The target is a four-helix bundle protein from a Flavobacteriales bacterium, or possibly one domain of it, and the binder is a 66-residue minibinder.

Target sequence: MPLHFDNVRKAVHAMLNDVVEQGFKHSLEFPNDSESAHKIIENANTSLTDIINFARKDNLMHNADVKQEAFRHTIKQAEKTSLKLLSEIQQMRRHQIMTKHKLKKSDLVTK

Starting design: MSRERRYTKRQREALEEIYAALKEIREQLEAGPVPEEVYLSFIEYSTLAVELLGEIAREQAAEEAA

A model of the two together, with the target as the first chain:
Amino acid sequence: MPLHFDNVRKAVHAMLNDVVEQGFKHSLEFPNDSESAHKIIENANTSLTDIINFARKDNLMHNADVKQEAFRHTIKQAEKTSLKLLSEIQQMRRHQIMTKHKLKKSDLVTK
Amino acid sequence: MSRERRYTKRQREALEEIYAALKEIREQLEAGPVPEEVYLSFIEYSTLAVELLGEIAREQAAEEAA
């Protein structure tokens, strides 16, 4: 099934919008870690803008086969970026939760 | 361990407003075709998020340095 620019843009946004939402959710849940969330959201926003601009340029190609391969590559790049950033958010979240569990363990021991 | 940081009321309200807007835009994208303005609105709100979180981080760093 051939890809059109609108399909590519929608797919890229679906993946990177999720990163922005999850980064922002992290900042709301863990205000002490808002700087980490800021860096993730900034990276996602920059990646989103850059990837869409590449897709706009690719959309001008005359050769249909070359254009199709460029679109597939762009979606794969967005997926790779999205998975990397989501993994980083999960690491940040695990660190914040582990810090809370250490504090709770300390409180329980003193009982 | 130092004091746990919290957002001011104004900061939390702004962050929650931005978050709600981002979620609404995602829901529109999932529901079907959207006009160009919806894609641009997401970028605008995500840019506001970066700017607001950056400002908060700088304010917190300045308070700690003082």
């Amino acid at each position: 099934m051939p890809l059109h620019f609108d399909n590519v843009r929608k797919a890229v946004h679906a993946m990177l919008n999720d990163v922005v939402e999850q980064g922002f959710k992290h900042s709301l849940e863990f205000p002490n870690d808002s700087e980490s969330a800021h860096k993730i959201i900034e990276n996602a926003n920059t990646s989103l803008t850059d990837i869409i601009n590449f897709a706009r340029k690719d959309n001008l190609m005359h050769n249909a086969d070359v254009k199709q391969e460029a679109f597939r590559h762009t979606i794969k790049q967005a997926e790779k970026t999205s998975l990397k950033l989501l993994s980083e958010i999960q690491q940040m979240r695990r660190h914040q939760i582990m810090t809370k569990h250490k504090l709770k363990k300390s409180d329980l021991v003193t009982k | 361990m130092s004091r746990e940081r919290r957002y001011t009321k104004r900061q939390r309200e702004a962050l929650e407003e931005i978050y709600a807007a981002l979620k609404e835009i995602r829901e529109q994208l999932e529901a079907g075709p959207v006009p160009e303005e919806v894609y641009l609105s997401f970028i605008e709100y995500s840019t506001l998020a970066v700017e607001l979180l950056g400002e908060i981080a700088r304010e917190q760093a300045a308070e700690e340095a003082a």

The starting design lays two helices against a mostly helical site. Binder L15, I18, Y19, A49 and L53 gather around target F24, while binder R5 and Y7 reach the target loop containing P31 and N32. Binder R26 forms a salt bridge with target E21, and binder E36 with target R9 and R56.

Every structure and outcome here is computed, and none rests on a binding measurement. Each mutant is made from, and compared with, the working design, meaning the best so far. All changes are to the binder.

## Mutant 1

G32->E ranks higher than the starting design. The glycine, in the loop between the binder's helices, only grazes target K10, whereas the glutamate forms a salt bridge with it. This charge pairing probably helps, although contacts also shift elsewhere: binder L22, K23 and L29 engage the target, and binder E36 loses its bridge to target R56. E32 joins the working design.

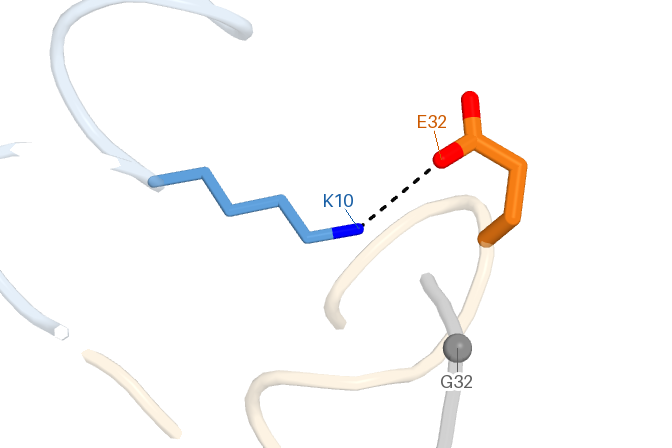
G32->E beside target K10, with the old side chain in gray, the new one in orange and target residues in blue. Only one of the repeated predictions is pictured each time, with dashes for its possible hydrogen bonds; the text goes by what most predictions agree on, which may be fewer bonds.

## Mutant 2

K23->T leaves the ranking essentially unchanged. In the first helix, the lysine rests against target E21, which the shorter threonine scarcely reaches. That contact seems dispensable, perhaps because binder R26 already pairs with the same glutamate. K23 stays.

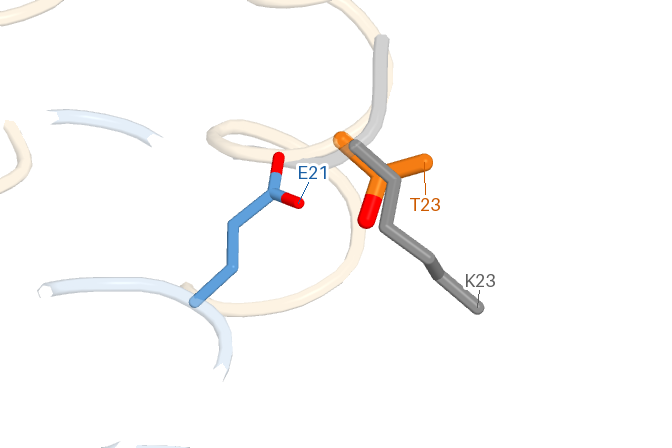
K23->T with target E21.

## Mutant 3

R6->K with Y39->W is predicted to weaken binding greatly. Either basic residue at loop position 6 only skims target P31. In the second helix, tryptophan meets target R9, K10 and H13 just as tyrosine does, but binder L22, L29 and I43 each lose a contact. The larger ring may disturb its surroundings, though the two changes cannot be separated. Both are discarded.

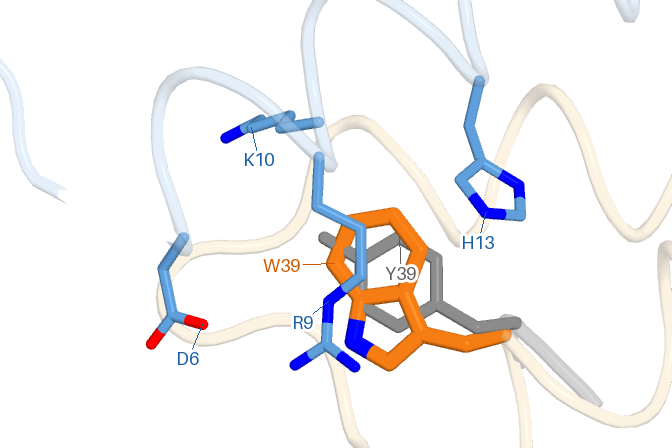
Y39->W with target D6, R9, K10 and H13.

## Mutant 4

R12->T with S46->A comes out about level in the prediction. Binder R12 has only marginal contact with target L28 and P31, and threonine has no consistent partner. Alanine at 46, in the second helix, gives up the serine's hydrogen bond to target N45 and most of its contact with target V20. Neither original side chain appears essential, but the working design keeps both.

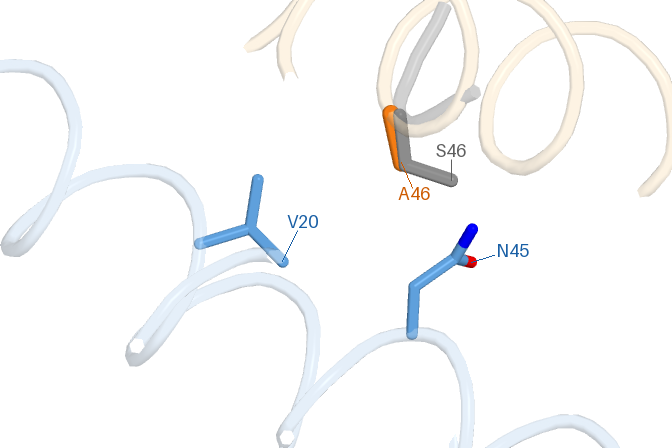
S46->A with target V20 and N45.

## Mutant 5

Y7->M with L53->N ranks far lower. The loop tyrosine hydrogen-bonds to the backbone of target S27 and lies against S27, P31 and S34; methionine retains only P31. In the second helix, asparagine at 53 hydrogen-bonds to target S27 and still meets H38, but lacks the leucine's nonpolar contact with target F24. Either loss could account for the drop, and neither change is kept.

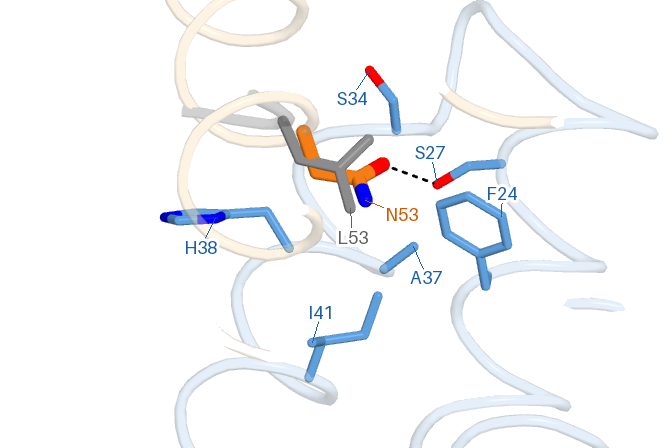
L53->N with target F24, S27, S34, A37, H38 and I41.

## Mutant 6

For R26->I with Y39->F, the predicted effect is neutral. Isoleucine in the first helix touches target N17 and E21 but cannot form the arginine's salt bridge. Phenylalanine preserves the ring contacts with target R9, K10 and H13. Unless opposing effects cancel, both the bridge and the tyrosine hydroxyl are expendable. The working design is unchanged.

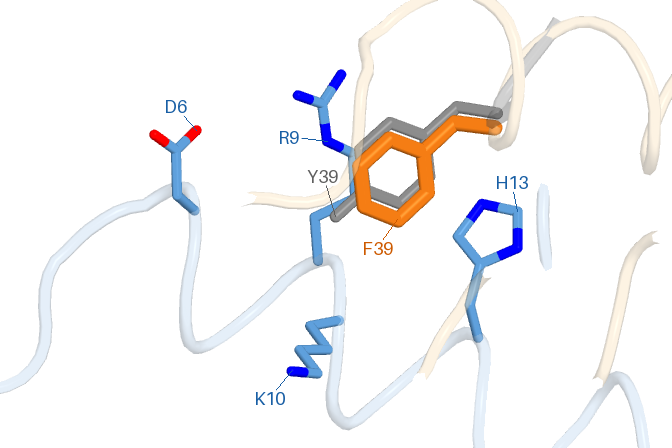
Y39->F with target D6, R9, K10 and H13.

## Mutant 7

Y39->P comes out far behind in the prediction. The binder can no longer be placed reliably on the target, so its new contacts cannot be read. Proline removes the ring lying across target R9, K10 and H13 and lacks the backbone NH used in helical hydrogen bonding, so it may damage both the interface and the second helix. Y39 stays.

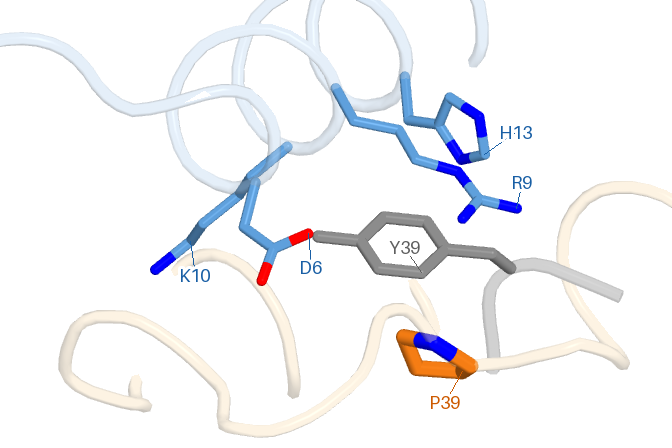
Y39->P with target D6, R9, K10 and H13.

## Mutant 8

With Y7->F and V34->N, the predicted effect is strongly negative. Phenylalanine keeps the contacts with target S27, P31 and S34 and adds L28, but has no hydroxyl to bond to the S27 backbone. In the binder's interhelical loop, asparagine loses the valine's contact with target K10, and binder A31 loses its backbone hydrogen bond to that lysine. The cost could arise at either site, and both changes are dropped.

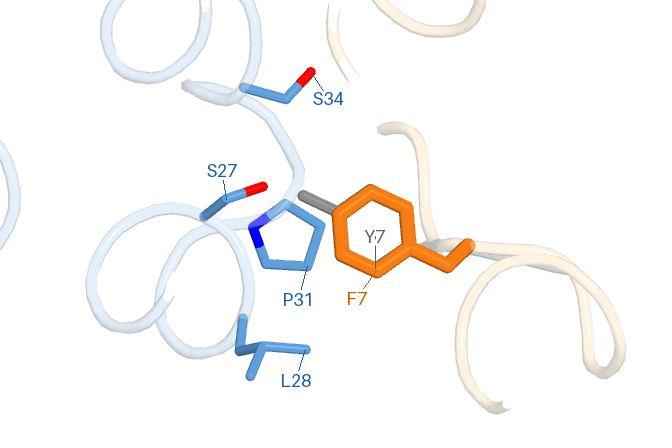
Y7->F with target S27, L28, P31 and S34.

## Mutant 9

Y7->L with A31->T ranks lower. Leucine reaches only target P31, while threonine in the interhelical loop preserves the backbone hydrogen bond to target K10. Binder L53, I56 and Q60 gain contacts, but R5 lets go of target N32. Methionine, phenylalanine and leucine at position 7 all forfeit the bond to target S27, which suggests that it matters, although each comes with a second change. Neither change is retained.

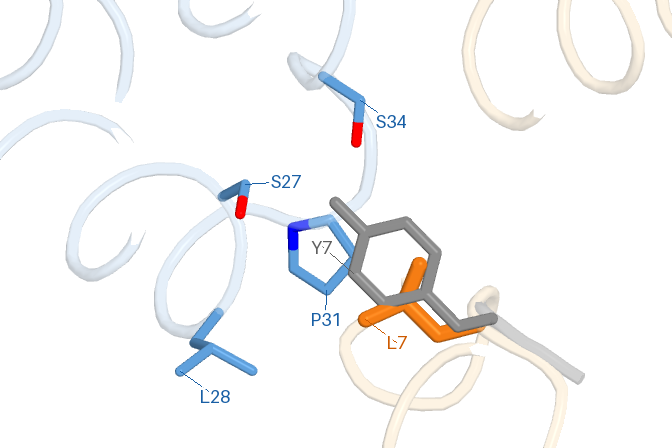
Y7->L with target S27, L28, P31 and S34.

## Mutant 10

R12->K makes no appreciable difference to the ranking. The arginine, in the first helix, merely brushes target L28 and P31, and lysine makes no lasting contact. As in mutant 4, this position looks peripheral. R12 remains.

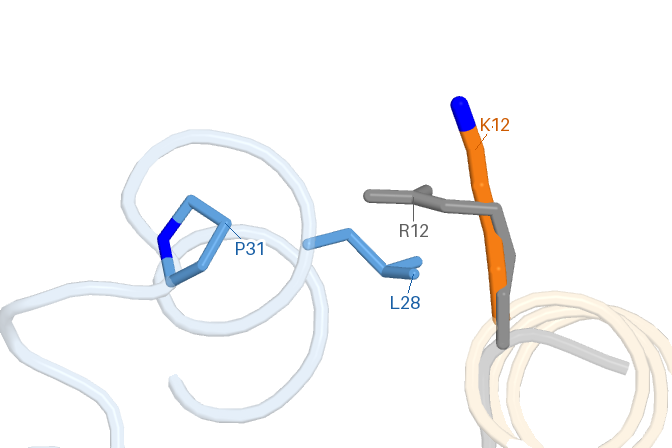
R12->K with target L28 and P31.

## Mutant 11

T47->S is predicted to leave binding much as it is. Both small hydroxyl side chains sit at the edge of the second helix's contact with target N45, so the missing methyl group probably has little to do there. The change is not adopted.

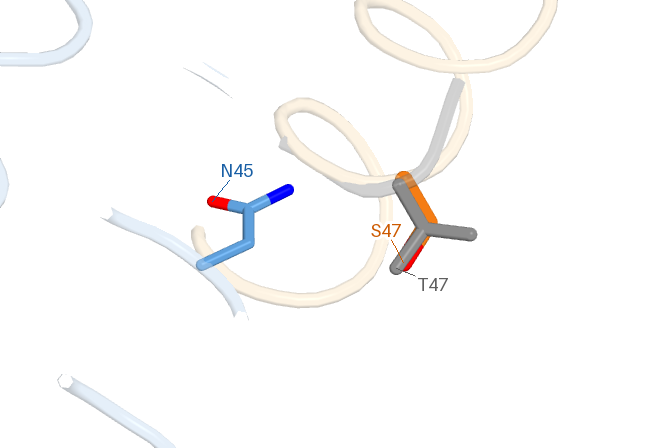
T47->S with target N45.

## Mutant 12

F42->V with I43->D comes out ahead in the prediction. In the second helix, phenylalanine contacts target N17, V20 and L48, whereas the smaller valine meets H13 and N17. Aspartate gives up the isoleucine's contact with target H13 and finds no stable partner in this model. Binder L22 gains contact with target E21, and binder L53 with target A37. Less bulk may let the helices settle better, but the contacts give no clear explanation and neither change is tested alone. Both enter the working design.

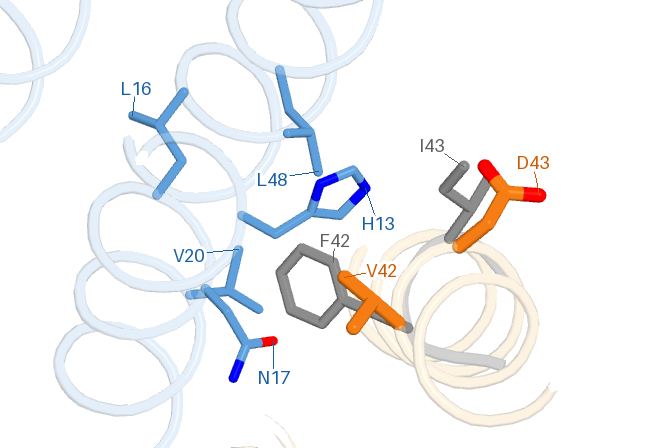
F42->V and I43->D with target H13, L16, N17, V20 and L48.

## Mutant 13

L53->S is predicted to weaken binding sharply. Leucine touches target F24, S27, A37 and H38, while serine keeps only H38. The binder shifts on the target, and its L22 also loses contact with target F24. This single change, consistent with the asparagine in mutant 5, suggests that position 53 needs a sizeable hydrophobic side chain to seat the second helix. L53 stays.

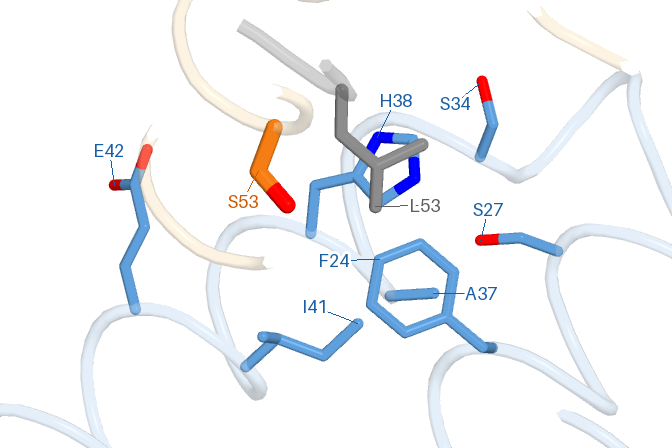
L53->S with target F24, S27, S34, A37, H38, I41 and E42.

## Mutant 14

R5->Y ranks about the same as the working design. The arginine, in the N-terminal loop, has no persistent target contact in the current model, and tyrosine leans on target P31. An aromatic ring pairs well with proline in general, but brings no evident benefit here. R5 is retained.

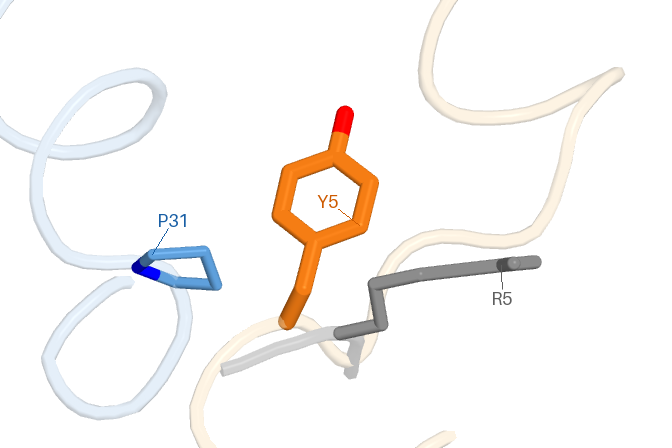
R5->Y with target P31.

## Mutant 15

V34->P is predicted to strengthen binding. Both side chains lie against target K10, so the main differences are elsewhere. Binder L22 and I25 now engage target N17, and binder L29 reaches target A14, while binder Y39 loses a hydrogen bond to the K10 backbone and L53 leaves target S27. Proline may stiffen the interhelical loop in a shape that seats the first helix better, keeping the K10 contact that asparagine loses in mutant 8. P34 is carried forward.

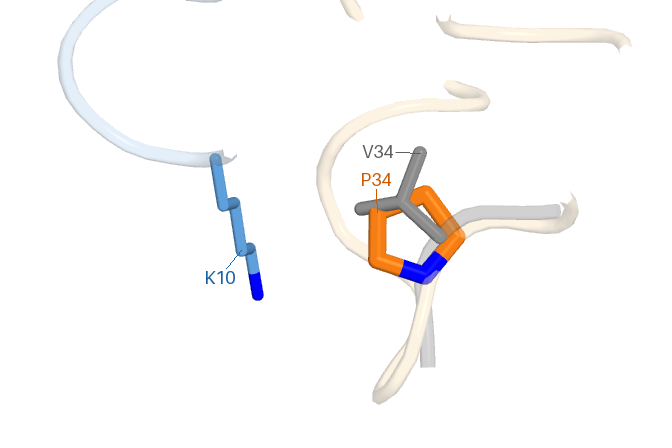
V34->P with target K10.

## Mutant 16

E30->L with A31->T has a negligible predicted effect. Position 30, at the end of the first helix, hardly reaches target K10 with either side chain. T31 loses the backbone hydrogen bond to that lysine, but binder E32 regains its salt bridge to it, which had lapsed in the working design. These shifts may offset each other. Neither change is kept.

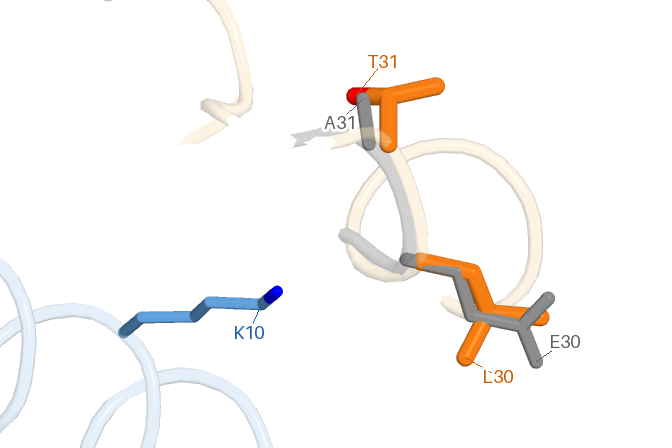
E30->L and A31->T with target K10.

## The resulting design

The best design overall is mutant 15, which carries G32->E, V34->P, F42->V and I43->D. It ranks far higher than the starting design, and its interface is predicted with confidence.

Final design: MSRERRYTKRQREALEEIYAALKEIREQLEAEPPPEEVYLSVDEYSTLAVELLGEIAREQAAEEAA

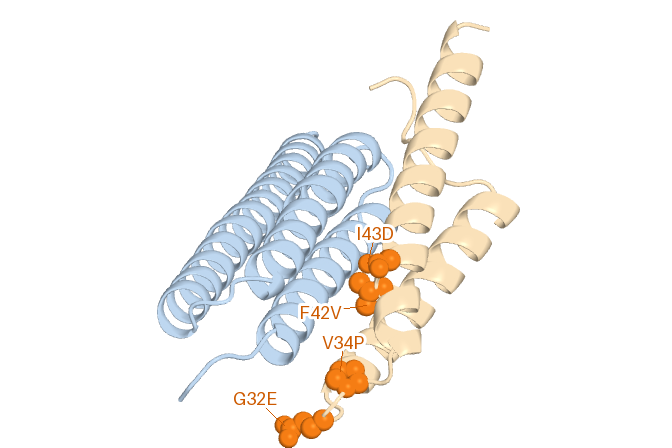
The whole final complex, with the target in pale blue, the binder in pale orange and side chains that differ from the start as orange spheres.

## What this target wants from a binder

The predictions favor a hydrophobic cluster around target F24, supplied by binder L15, I18, Y19, L22, A49, L52 and L53. Only position 53 is probed directly, and there leucine is much preferred to a small polar side chain. At position 7 they favor tyrosine, whose ring covers target P31 and whose hydroxyl can reach S27, although that evidence comes from paired changes.

Across target R9, K10 and H13, the models prefer tyrosine or phenylalanine at binder position 39. In the interhelical loop beside target K10, they favor proline at 34 and glutamate at 32, though the E32 salt bridge is absent from the final model. They also favor the pair V42 and D43, which in that model contact target H13, L16 and N17 and hydrogen-bond to H13, respectively. Binder positions 5, 12, 23 and 47 tolerate the changes tried, as 26, 30 and 46 appear to.

The predictions argue against polar residues at 53, proline at 39 and, less certainly, tryptophan at 39, asparagine at 34 or any loss of the hydroxyl at 7.